# Fitting a helical minibinder to an MGAT4 C-terminal domain

A site made largely of loops poses a chemical problem: a binder must satisfy exposed backbone groups and scattered charges while covering the nonpolar side chains between them. The target here, an MGAT4 A/B/C C-terminal domain-containing protein from Decapoda, presents such a surface.

Target sequence: MFSSLVKRRFSHVNPTADVVTTIRQYKAYLAEHAYSSAPGMFWGIPKPGDSFDILFPEPLKLSRVVVLTGAAINKKIRDKLLYGSLEISQKFLKMENPKKASCKSFSPVQEFKNGELDMKHLRQLYPQGIQCLRISVGAKQKSWVAITEVAVFTEEDSAAESAAARVGEEGARGGKKSA

Starting binder, 76 residues: MSFSKEKAMEAMREKFEEMEEKLSIEEQKEAAKEYIKQYKKEAQELADAGEDDSDRFSELYFALVAVKKYLFRLEN

Computed backbone of the complex, before any changes:
Amino acid sequence: MFSSLVKRRFSHVNPTADVVTTIRQYKAYLAEHAYSSAPGMFWGIPKPGDSFDILFPEPLKLSRVVVLTGAAINKKIRDKLLYGSLEISQKFLKMENPKKASCKSFSPVQEFKNGELDMKHLRQLYPQGIQCLRISVGAKQKSWVAITEVAVFTEEDSAAESAAARVGEEGARGGKKSA
Amino acid sequence: MSFSKEKAMEAMREKFEEMEEKLSIEEQKEAAKEYIKQYKKEAQELADAGEDDSDRFSELYFALVAVKKYLFRLEN
């Protein structure tokens, strides 16, 4: 038996945030494209010490963060972030100028593997909330990087997903996820 | 033959919208996986022919990015 069909699906929507990077941007491949649900990506030249930051207007209780890099179109094109990690901060550095807002006291929590990162269990590690996320560049690489997806899941996303799964399992109308 | 990344991305958006209208979630996942397989195969054939600097190869690159992003959202 098929699962119930849903005529329209709500895709995950990231929480509102400023996206700021020191990675040199290639042409019009903006940092915001990696955070947007629309087709698009950030394309840049990473150097050690560069960062790609997601700054929330207030601390959020996050459950999971996923970062995808590279198209992996063939073996010759190297466009993954090879040497990077996800870092977390709970503290703004500057509050008076939102365009120059940043965070301080970043702590690394997970390294990229194969240009990808999927950090689960953030609620347990940061129950007070997270102010900023950072993708940090740890070492030199010769290749460009394509950051294609930065997906940020909140505690509310987990609760809605669990409720929708129960409804779908019982054969009711399909549930909807909220972002 | 000129390439436009914007046209490639828009074509993929239209394709995904049609799939969302006509297919179940599981059917959409399988279709996306098949597109990934086909695009990677065609890209490899172009690279083997020394045409990895062609407009078609660039089109495949952006299409692959779009469909992998789409598949990620279906799975999450």
């Amino acid at each position: 038996m098929f699962s119930s069909l849903v005529k329209r699906r709500f895709s995950h929507v990231n929480p509102t945030a400023d996206v700021v990077t020191t990675i040199r941007q290639y042409k019009a491949y903006l940092a915001e494209h990696a955070y947007s649900s629309a087709p698009g990506m950030f394309w840049g030249i990473p150097k050690p010490g560069d960062s790609f930051d997601i700054l929330f207007p207030e601390p959020l209780k996050l459950s999971r963060v996923v970062v995808l890099t590279g198209a992996a179109i063939n073996k010759k094109i190297r466009d993954k972030l090879l040497y990077g990690s996800l870092e977390i901060s709970q503290k703004f550095l500057k509050m008076e100028n939102p365009k120059k807002a940043s965070c301080k006291s970043f702590s690394p929590v997970q390294e990229f593997k194969n240009g990808e990162l999927d950090m689960k269990h953030l609620r347990q590690l940061y129950p007070q909330g997270i102010q900023c996320l950072r993708i940090s560049v740890g070492a030199k690489q010769k290749s460009w990087v394509a950051i294609t997806e930065v997906a940020v899941f909140t505690e509310e996303d987990s609760a809605a997903e669990s409720a929708a799964a129960r409804v779908g399992e019982e054969g009711a109308r399909g549930g909807k996820k909220s972002a | 033959m000129s390439f436009s990344k914007e046209k490639a991305m828009e074509a993929m958006r239209e394709k995904f919208e049609e799939m969302e209208e006509k297919l179940s979630i599981e059917e959409q996942k399988e279709a996306a996986k098949e597109y990934i397989k086909q695009y990677k195969k065609e890209a490899q054939e172009l690279a083997d022919a020394g045409e990895d600097d062609s407009d078609r190869f660039s089109e495949l690159y952006f299409a692959l990015v779009a469909v992998k992003k789409y598949l990620f959202r279906l799975e999450n």

Every structure and every effect on binding described here is calculated, with none measured in an experiment.

The binder's third helix supplies most of the starting interface, while helix 1 meets target Tyr29, Pro39 and Gly40, and helix 2 reaches target Ile73. Each trial mutates the parent, meaning the best design so far, which is kept unless a variant outranks it. Mutations are always in the binder.

## Trial 1: phenylalanine in place of Lys69

This mutation is predicted to be strongly deleterious. Lys69, on helix 3, hydrogen bonds to the backbone of target His33, Ser36, Ala38, Gly40 and Thr148, and lies against Glu149. A phenyl ring cannot donate such bonds, which may be why the variant cannot be placed reliably on the target.

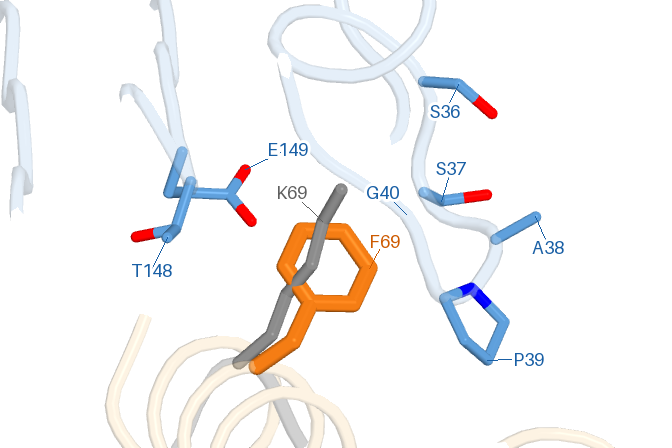
Phenylalanine (orange) in place of Lys69 (gray), overlaid on the parent's pose, with target residues (blue) including Ser36, Ala38 and Glu149. Dashes in these pictures mark polar contacts in a single prediction; the discussion ignores those that don't recur across predictions.

## Trial 2: valine in place of Phe62

The valine variant is predicted to bind more tightly and becomes the parent. Phe62, on helix 3, rests against target Tyr29, Met41 and Trp43, whereas valine only grazes the first two. Binder Lys69 loses its bond to target Thr148, but binder Lys5 gains one to the backbone of target Ala28, and binder Phe16 reaches target Pro39. Removing bulk may let helix 1 settle closer.

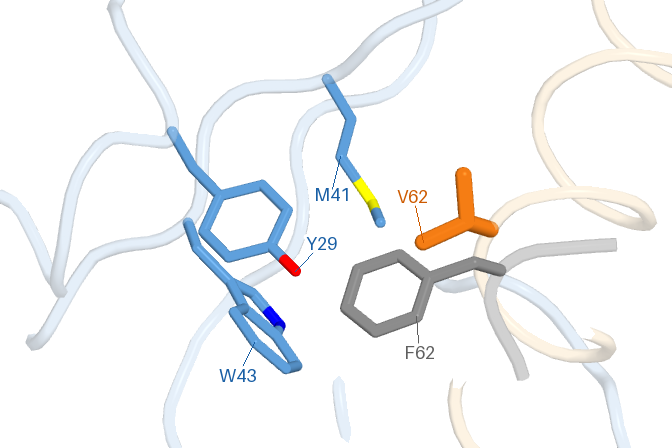
Valine in place of Phe62, beside target Tyr29, Met41 and Trp43.

## Trial 3: asparagine in place of Lys22, glutamine in place of Lys68 and Asn76

Together these mutations rank better, and all are carried forward. Their own contacts are unchanged: position 22 has no lasting partner, 68 bonds to the backbone of target Ala71, and 76 engages target Arg64 and Phe153. The gains appear on helix 2, where binder Lys40 and Gln44 now bond to the backbone of target Ala72 and Ile73, respectively. No single mutation can be credited.

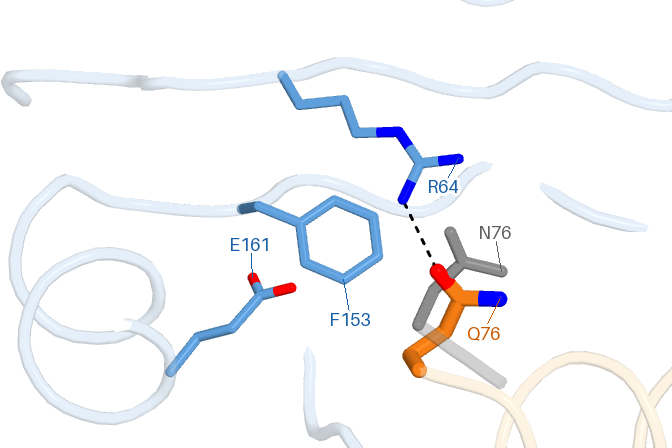
Glutamine in place of Asn76, near target Arg64, Phe153 and Glu161.

## Trial 4: glycine in place of Met1

Glycine here makes a far poorer predicted binder. Neither residue at this chain end keeps contact with the target, yet binder Lys40 and Gln44 lose their new bonds. Nothing at the mutated position explains so large an effect.

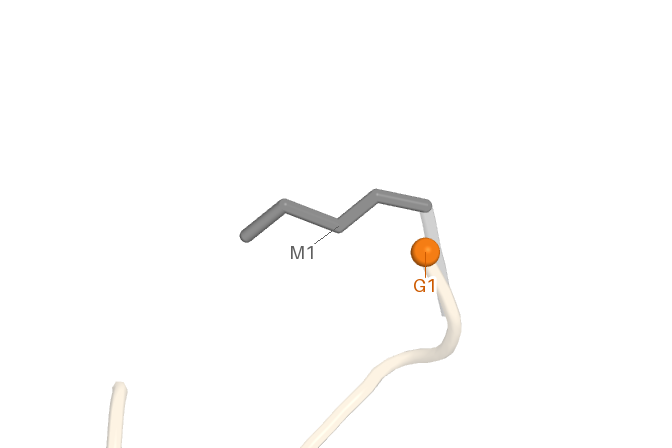
Glycine in place of Met1, with no target residue near enough to show.

## Trial 5: tyrosine in place of Lys5

The calculation favors tyrosine, which joins the parent. Lys5, on helix 1, touches target Ala28 and Tyr29 and bonds to the Ala28 backbone. Tyrosine gives up that bond but extends the packing to target His33 and Gly40, and hydrogen bonds to His33 and the Met41 backbone. A broad ring with a polar tip seems to suit this mixed patch.

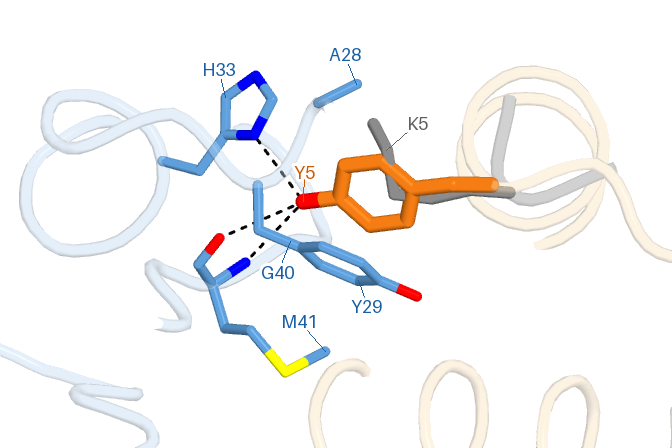
Tyrosine in place of Lys5, among target Ala28, Tyr29, His33, Gly40 and Met41.

## Trial 6: tyrosine in place of Arg13 and Lys69, phenylalanine in place of Leu64

This combination ranks far worse. The binder shifts to another pose: position 13 leaves target Pro39 for Lys27, and position 64 leaves target Ile73 to brush Phe2. Tyr69 trades the lysine's backbone bonds for contacts with target Tyr29 and His33. The rings may not fit the original arrangement, though this trial cannot apportion blame.

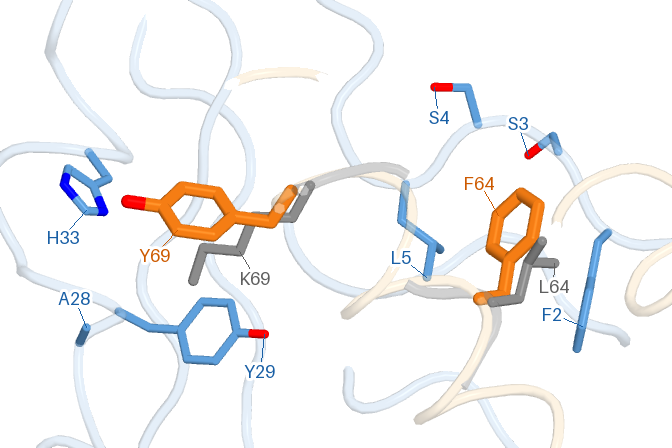
Tyrosine in place of Lys69 and phenylalanine in place of Leu64, with the parent overlaid on the new pose, near target Phe2, Tyr29 and His33.

## Trial 7: glutamine in place of Arg73

With glutamine, the design is predicted to bind much more weakly. Arg73, late in helix 3, forms a salt bridge with target Glu149 and hydrogen bonds to Ser37 and the backbone of His12, Tyr35 and Ser36. Glutamine merely skims target Phe10 and Glu149, probably lacking both the charge and the reach for this network.

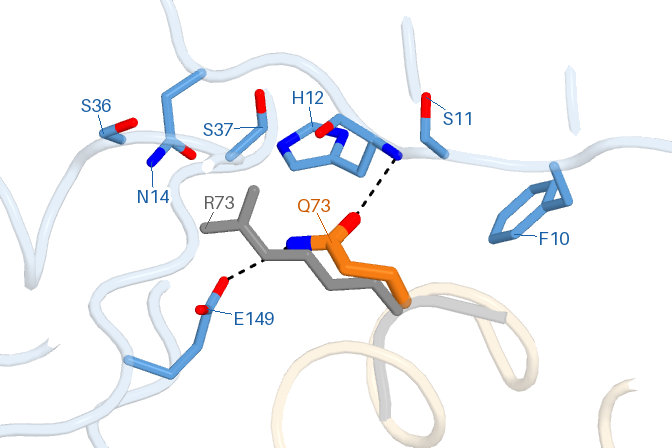
Glutamine in place of Arg73, near target His12, Ser36, Ser37 and Glu149.

## Trial 8: tyrosine in place of Arg13

On its own, this mutation is strongly disfavored by the calculation. Arg13 lies against target Pro39, but tyrosine meets target Lys7 instead. Its helix 1 neighbors Tyr5, Met9 and Met12 also lose contacts, suggesting that the ring unseats the helix more broadly.

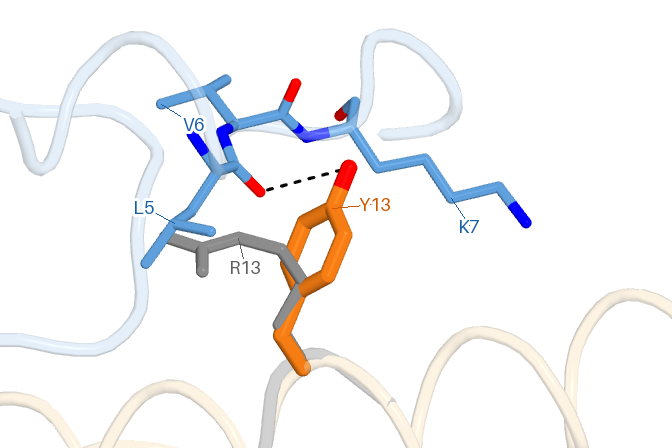
Tyrosine in place of Arg13, with the parent overlaid on the new pose, near target Leu5, Val6 and Lys7.

## Trial 9: tyrosine in place of Gln44

The variant ranks far below the parent. Gln44, on helix 2, both touches target Ile73 and bonds to its backbone. Tyrosine covers target Ile73 and Asn74 without that bond, and binder Lys40 and Asp48 lose hydrogen bonds too. Extra surface apparently does not repay the lost polar pairing.

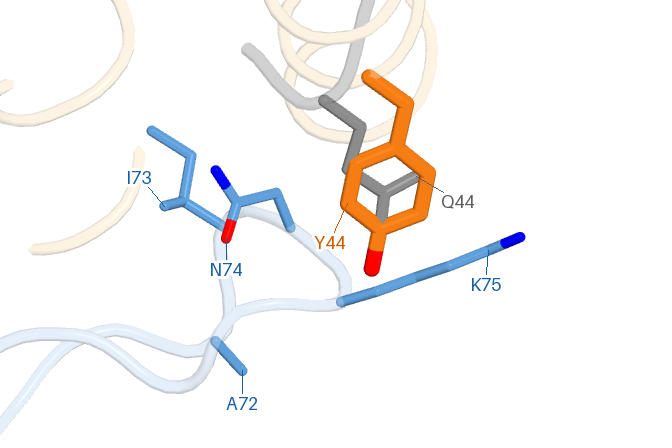
Tyrosine in place of Gln44, beside target Ala72, Ile73, Asn74 and Lys75.

## Trial 10: phenylalanine in place of Glu6

Predicted binding is much weaker. Glu6, on helix 1, has no steady target partner, while phenylalanine reaches target Ala28. Binder Lys40 and Gln44, however, release the target backbone. The local gain does not explain the result, and it shows that an added contact need not help.

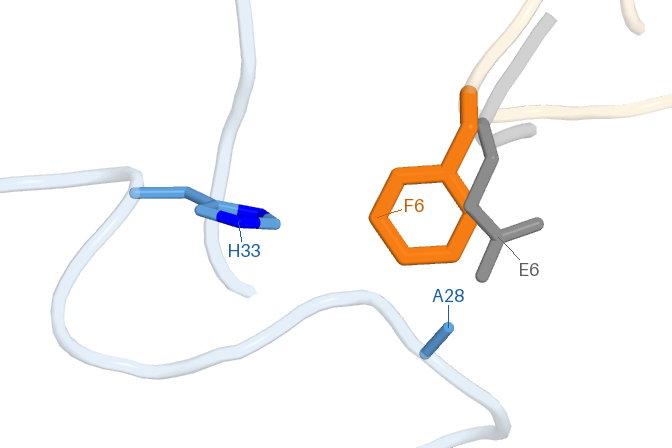
Phenylalanine in place of Glu6, near target Ala28 and His33.

## Trial 11: threonine in place of Val65, tryptophan in place of Lys69, serine in place of Leu74

These mutations are predicted to be highly deleterious together. In the parent, Val65 nestles against target Met41, Ala71 and Thr148, Lys69 bonds to the target backbone, and Leu74 grazes target Phe10 and Ser11. The variant has no dependable pose. Losing the lysine is a plausible cause, given trial 1, but the other helix 3 changes may contribute.

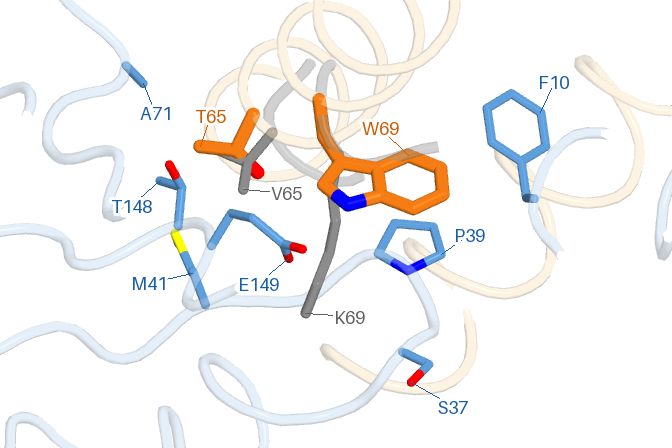
Tryptophan in place of Lys69 and threonine in place of Val65, near target Ser37, Met41, Thr148 and Glu149.

## Trial 12: glutamate in place of Ala47

Glutamate ranks worse. Ala47, on helix 2, touches target Ile77 and makes a backbone hydrogen bond with Lys76. Glutamate instead bonds to target Asn74 and forms a salt bridge with Arg78, while binder Lys40, Ala43 and Gln44 lose contacts. The new pairing may pull the helix out of its fit with this loop.

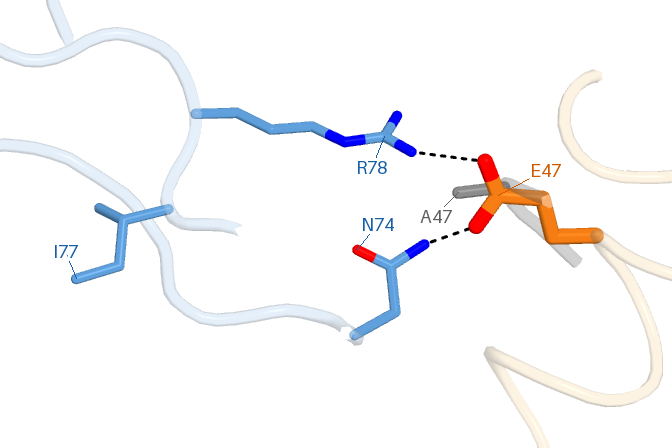
Glutamate in place of Ala47, beside target Asn74, Ile77 and Arg78.

## Trial 13: leucine in place of Val62

Leucine yields a much poorer predicted binder. Valine lightly touches target Met41, leucine just as lightly touches Gly40, and binder Lys40 and Gln44 lose their bonds. Such faint local contacts explain little, but since valine also outranks phenylalanine, a compact side chain may fit best.

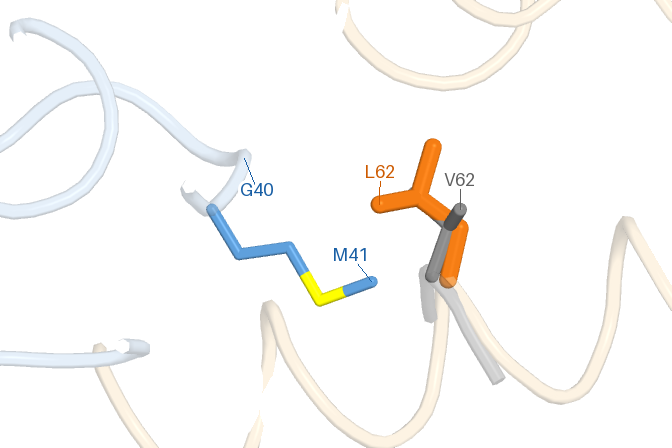
Leucine in place of Val62, near target Gly40 and Met41.

## Trial 14: tryptophan in place of Leu64

The calculation heavily disfavors tryptophan. Leu64, on helix 3, leans on target Ile73, and the indole spreads across Ala71 and Ala72 as well. Binder Lys40 and Gln44 lose their hold on that same stretch, so the large ring may crowd them out.

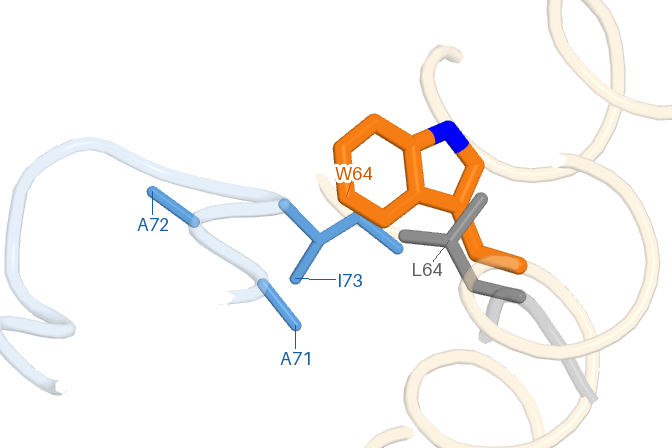
Tryptophan in place of Leu64, beside target Ala71, Ala72 and Ile73.

## Trial 15: serine in place of Phe57, phenylalanine in place of Val62, asparagine in place of Gln76

This variant is expected to bind far more weakly. Phe57, on helix 3, covers target Ile73 and Ile77, whereas serine scarcely reaches Ile73. The other mutations restore starting residues: Phe62 presses on target Gly40 and Met41, and Asn76 keeps target Arg64 and Phe153 but loses His12. Uncovering the isoleucines and restoring bulk at 62 could both be costly.

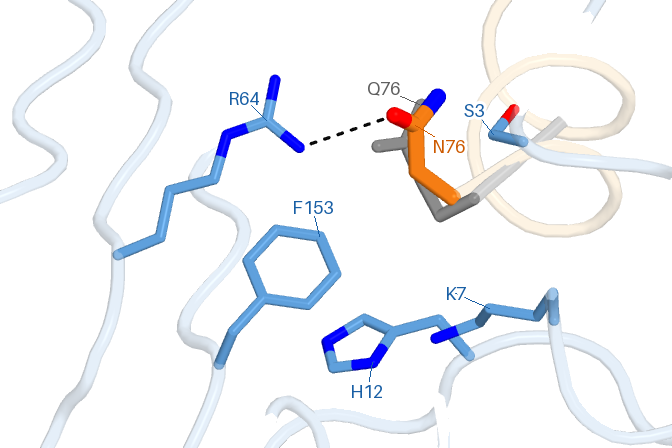
Asparagine in place of Gln76, near target His12, Arg64 and Phe153.

## Trial 16: serine in place of Val65

Serine ranks far worse. Valine fills the space against target Met41, Ala71 and Thr148, all of which the smaller, polar serine only brushes. This central spot on helix 3 probably needs nonpolar volume.

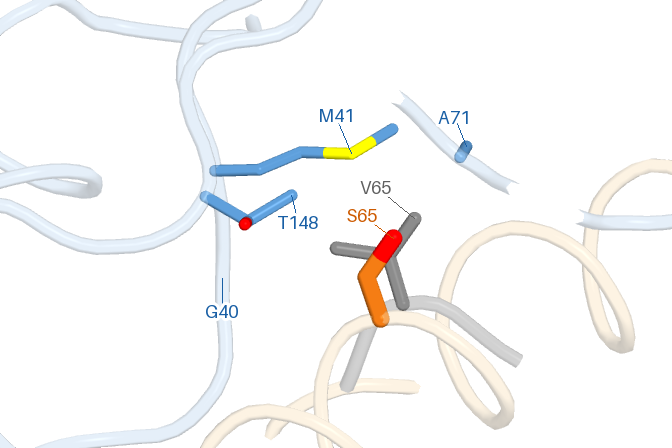
Serine in place of Val65, among target Gly40, Met41, Ala71 and Thr148.

## Trial 17: methionine in place of Gln76

The mutation is predicted to be severely deleterious. The terminal glutamine hydrogen bonds to target Arg64 and touches His12 and Phe153. Methionine retains only Phe153, and helix 1 loses some packing too. Both glutamine and asparagine offer the target arginine an amide oxygen, for which sulfur is likely a poor substitute.

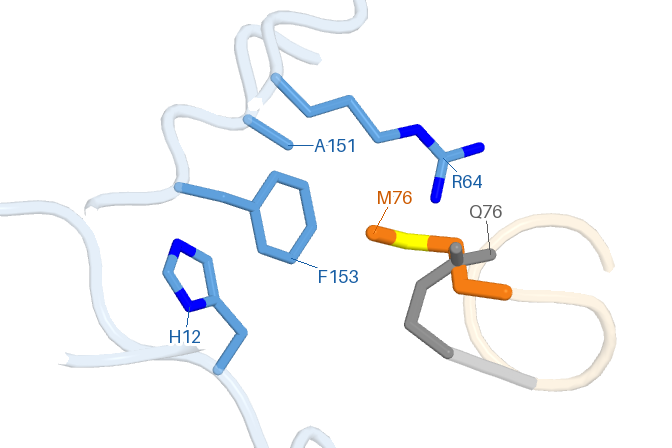
Methionine in place of Gln76, near target His12, Arg64, Ala151 and Phe153.

## The mutations carried forward

The best design overall comes from trial 5 and ranks far better than the start, with a confidently predicted interface. It carries tyrosine in place of Lys5, asparagine in place of Lys22, valine in place of Phe62, and glutamine in place of both Lys68 and Asn76.

Final binder: MSFSYEKAMEAMREKFEEMEENLSIEEQKEAAKEYIKQYKKEAQELADAGEDDSDRFSELYVALVAVQKYLFRLEQ

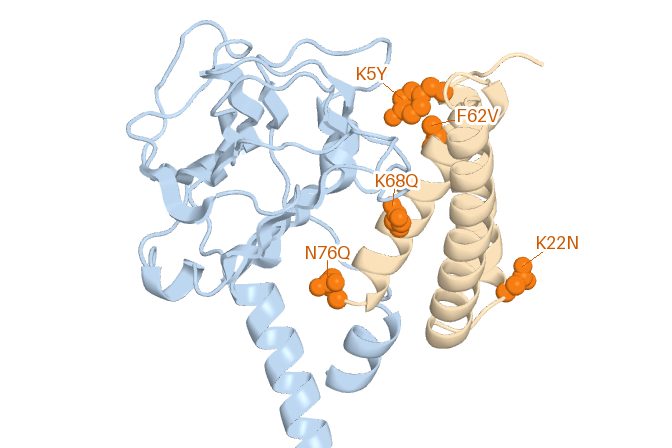
The final complex, with the target pale blue, the binder pale orange and side chains that differ from the start as orange spheres.

## What this target wants from a binder

The predictions favor a third helix that combines charged anchors with well-sized nonpolar groups. Binder Lys69 and Arg73 bring long, positive hydrogen bond donors to the target backbone around Ser36, beside Glu149. Binder Val65 supplies snug packing, position 62 does best with valine, and position 64 prefers leucine to tryptophan. Binder Phe57, Tyr61 and Phe72 add aromatic contacts, though none is tested alone.

At the edges, the calculation favors binder Tyr5 against target His33, binder Arg13 along target Pro39, and an amide at position 76 facing target Arg64. On helix 2, it prefers Gln44 and a small Ala47 beside the target's Ile73 loop. The bonds from binder Lys40 and Gln44 accompany good rankings, but they vanish even after remote mutations, so they may signal a good fit more than cause it.

The predictions argue against aromatic rings at binder positions 6, 13, 44 and 69, glutamine at 73, serine at 65 and, for unclear reasons, glycine at 1. Added bulk is favored only at position 5, where the ring brings hydrogen bonds along with its packing.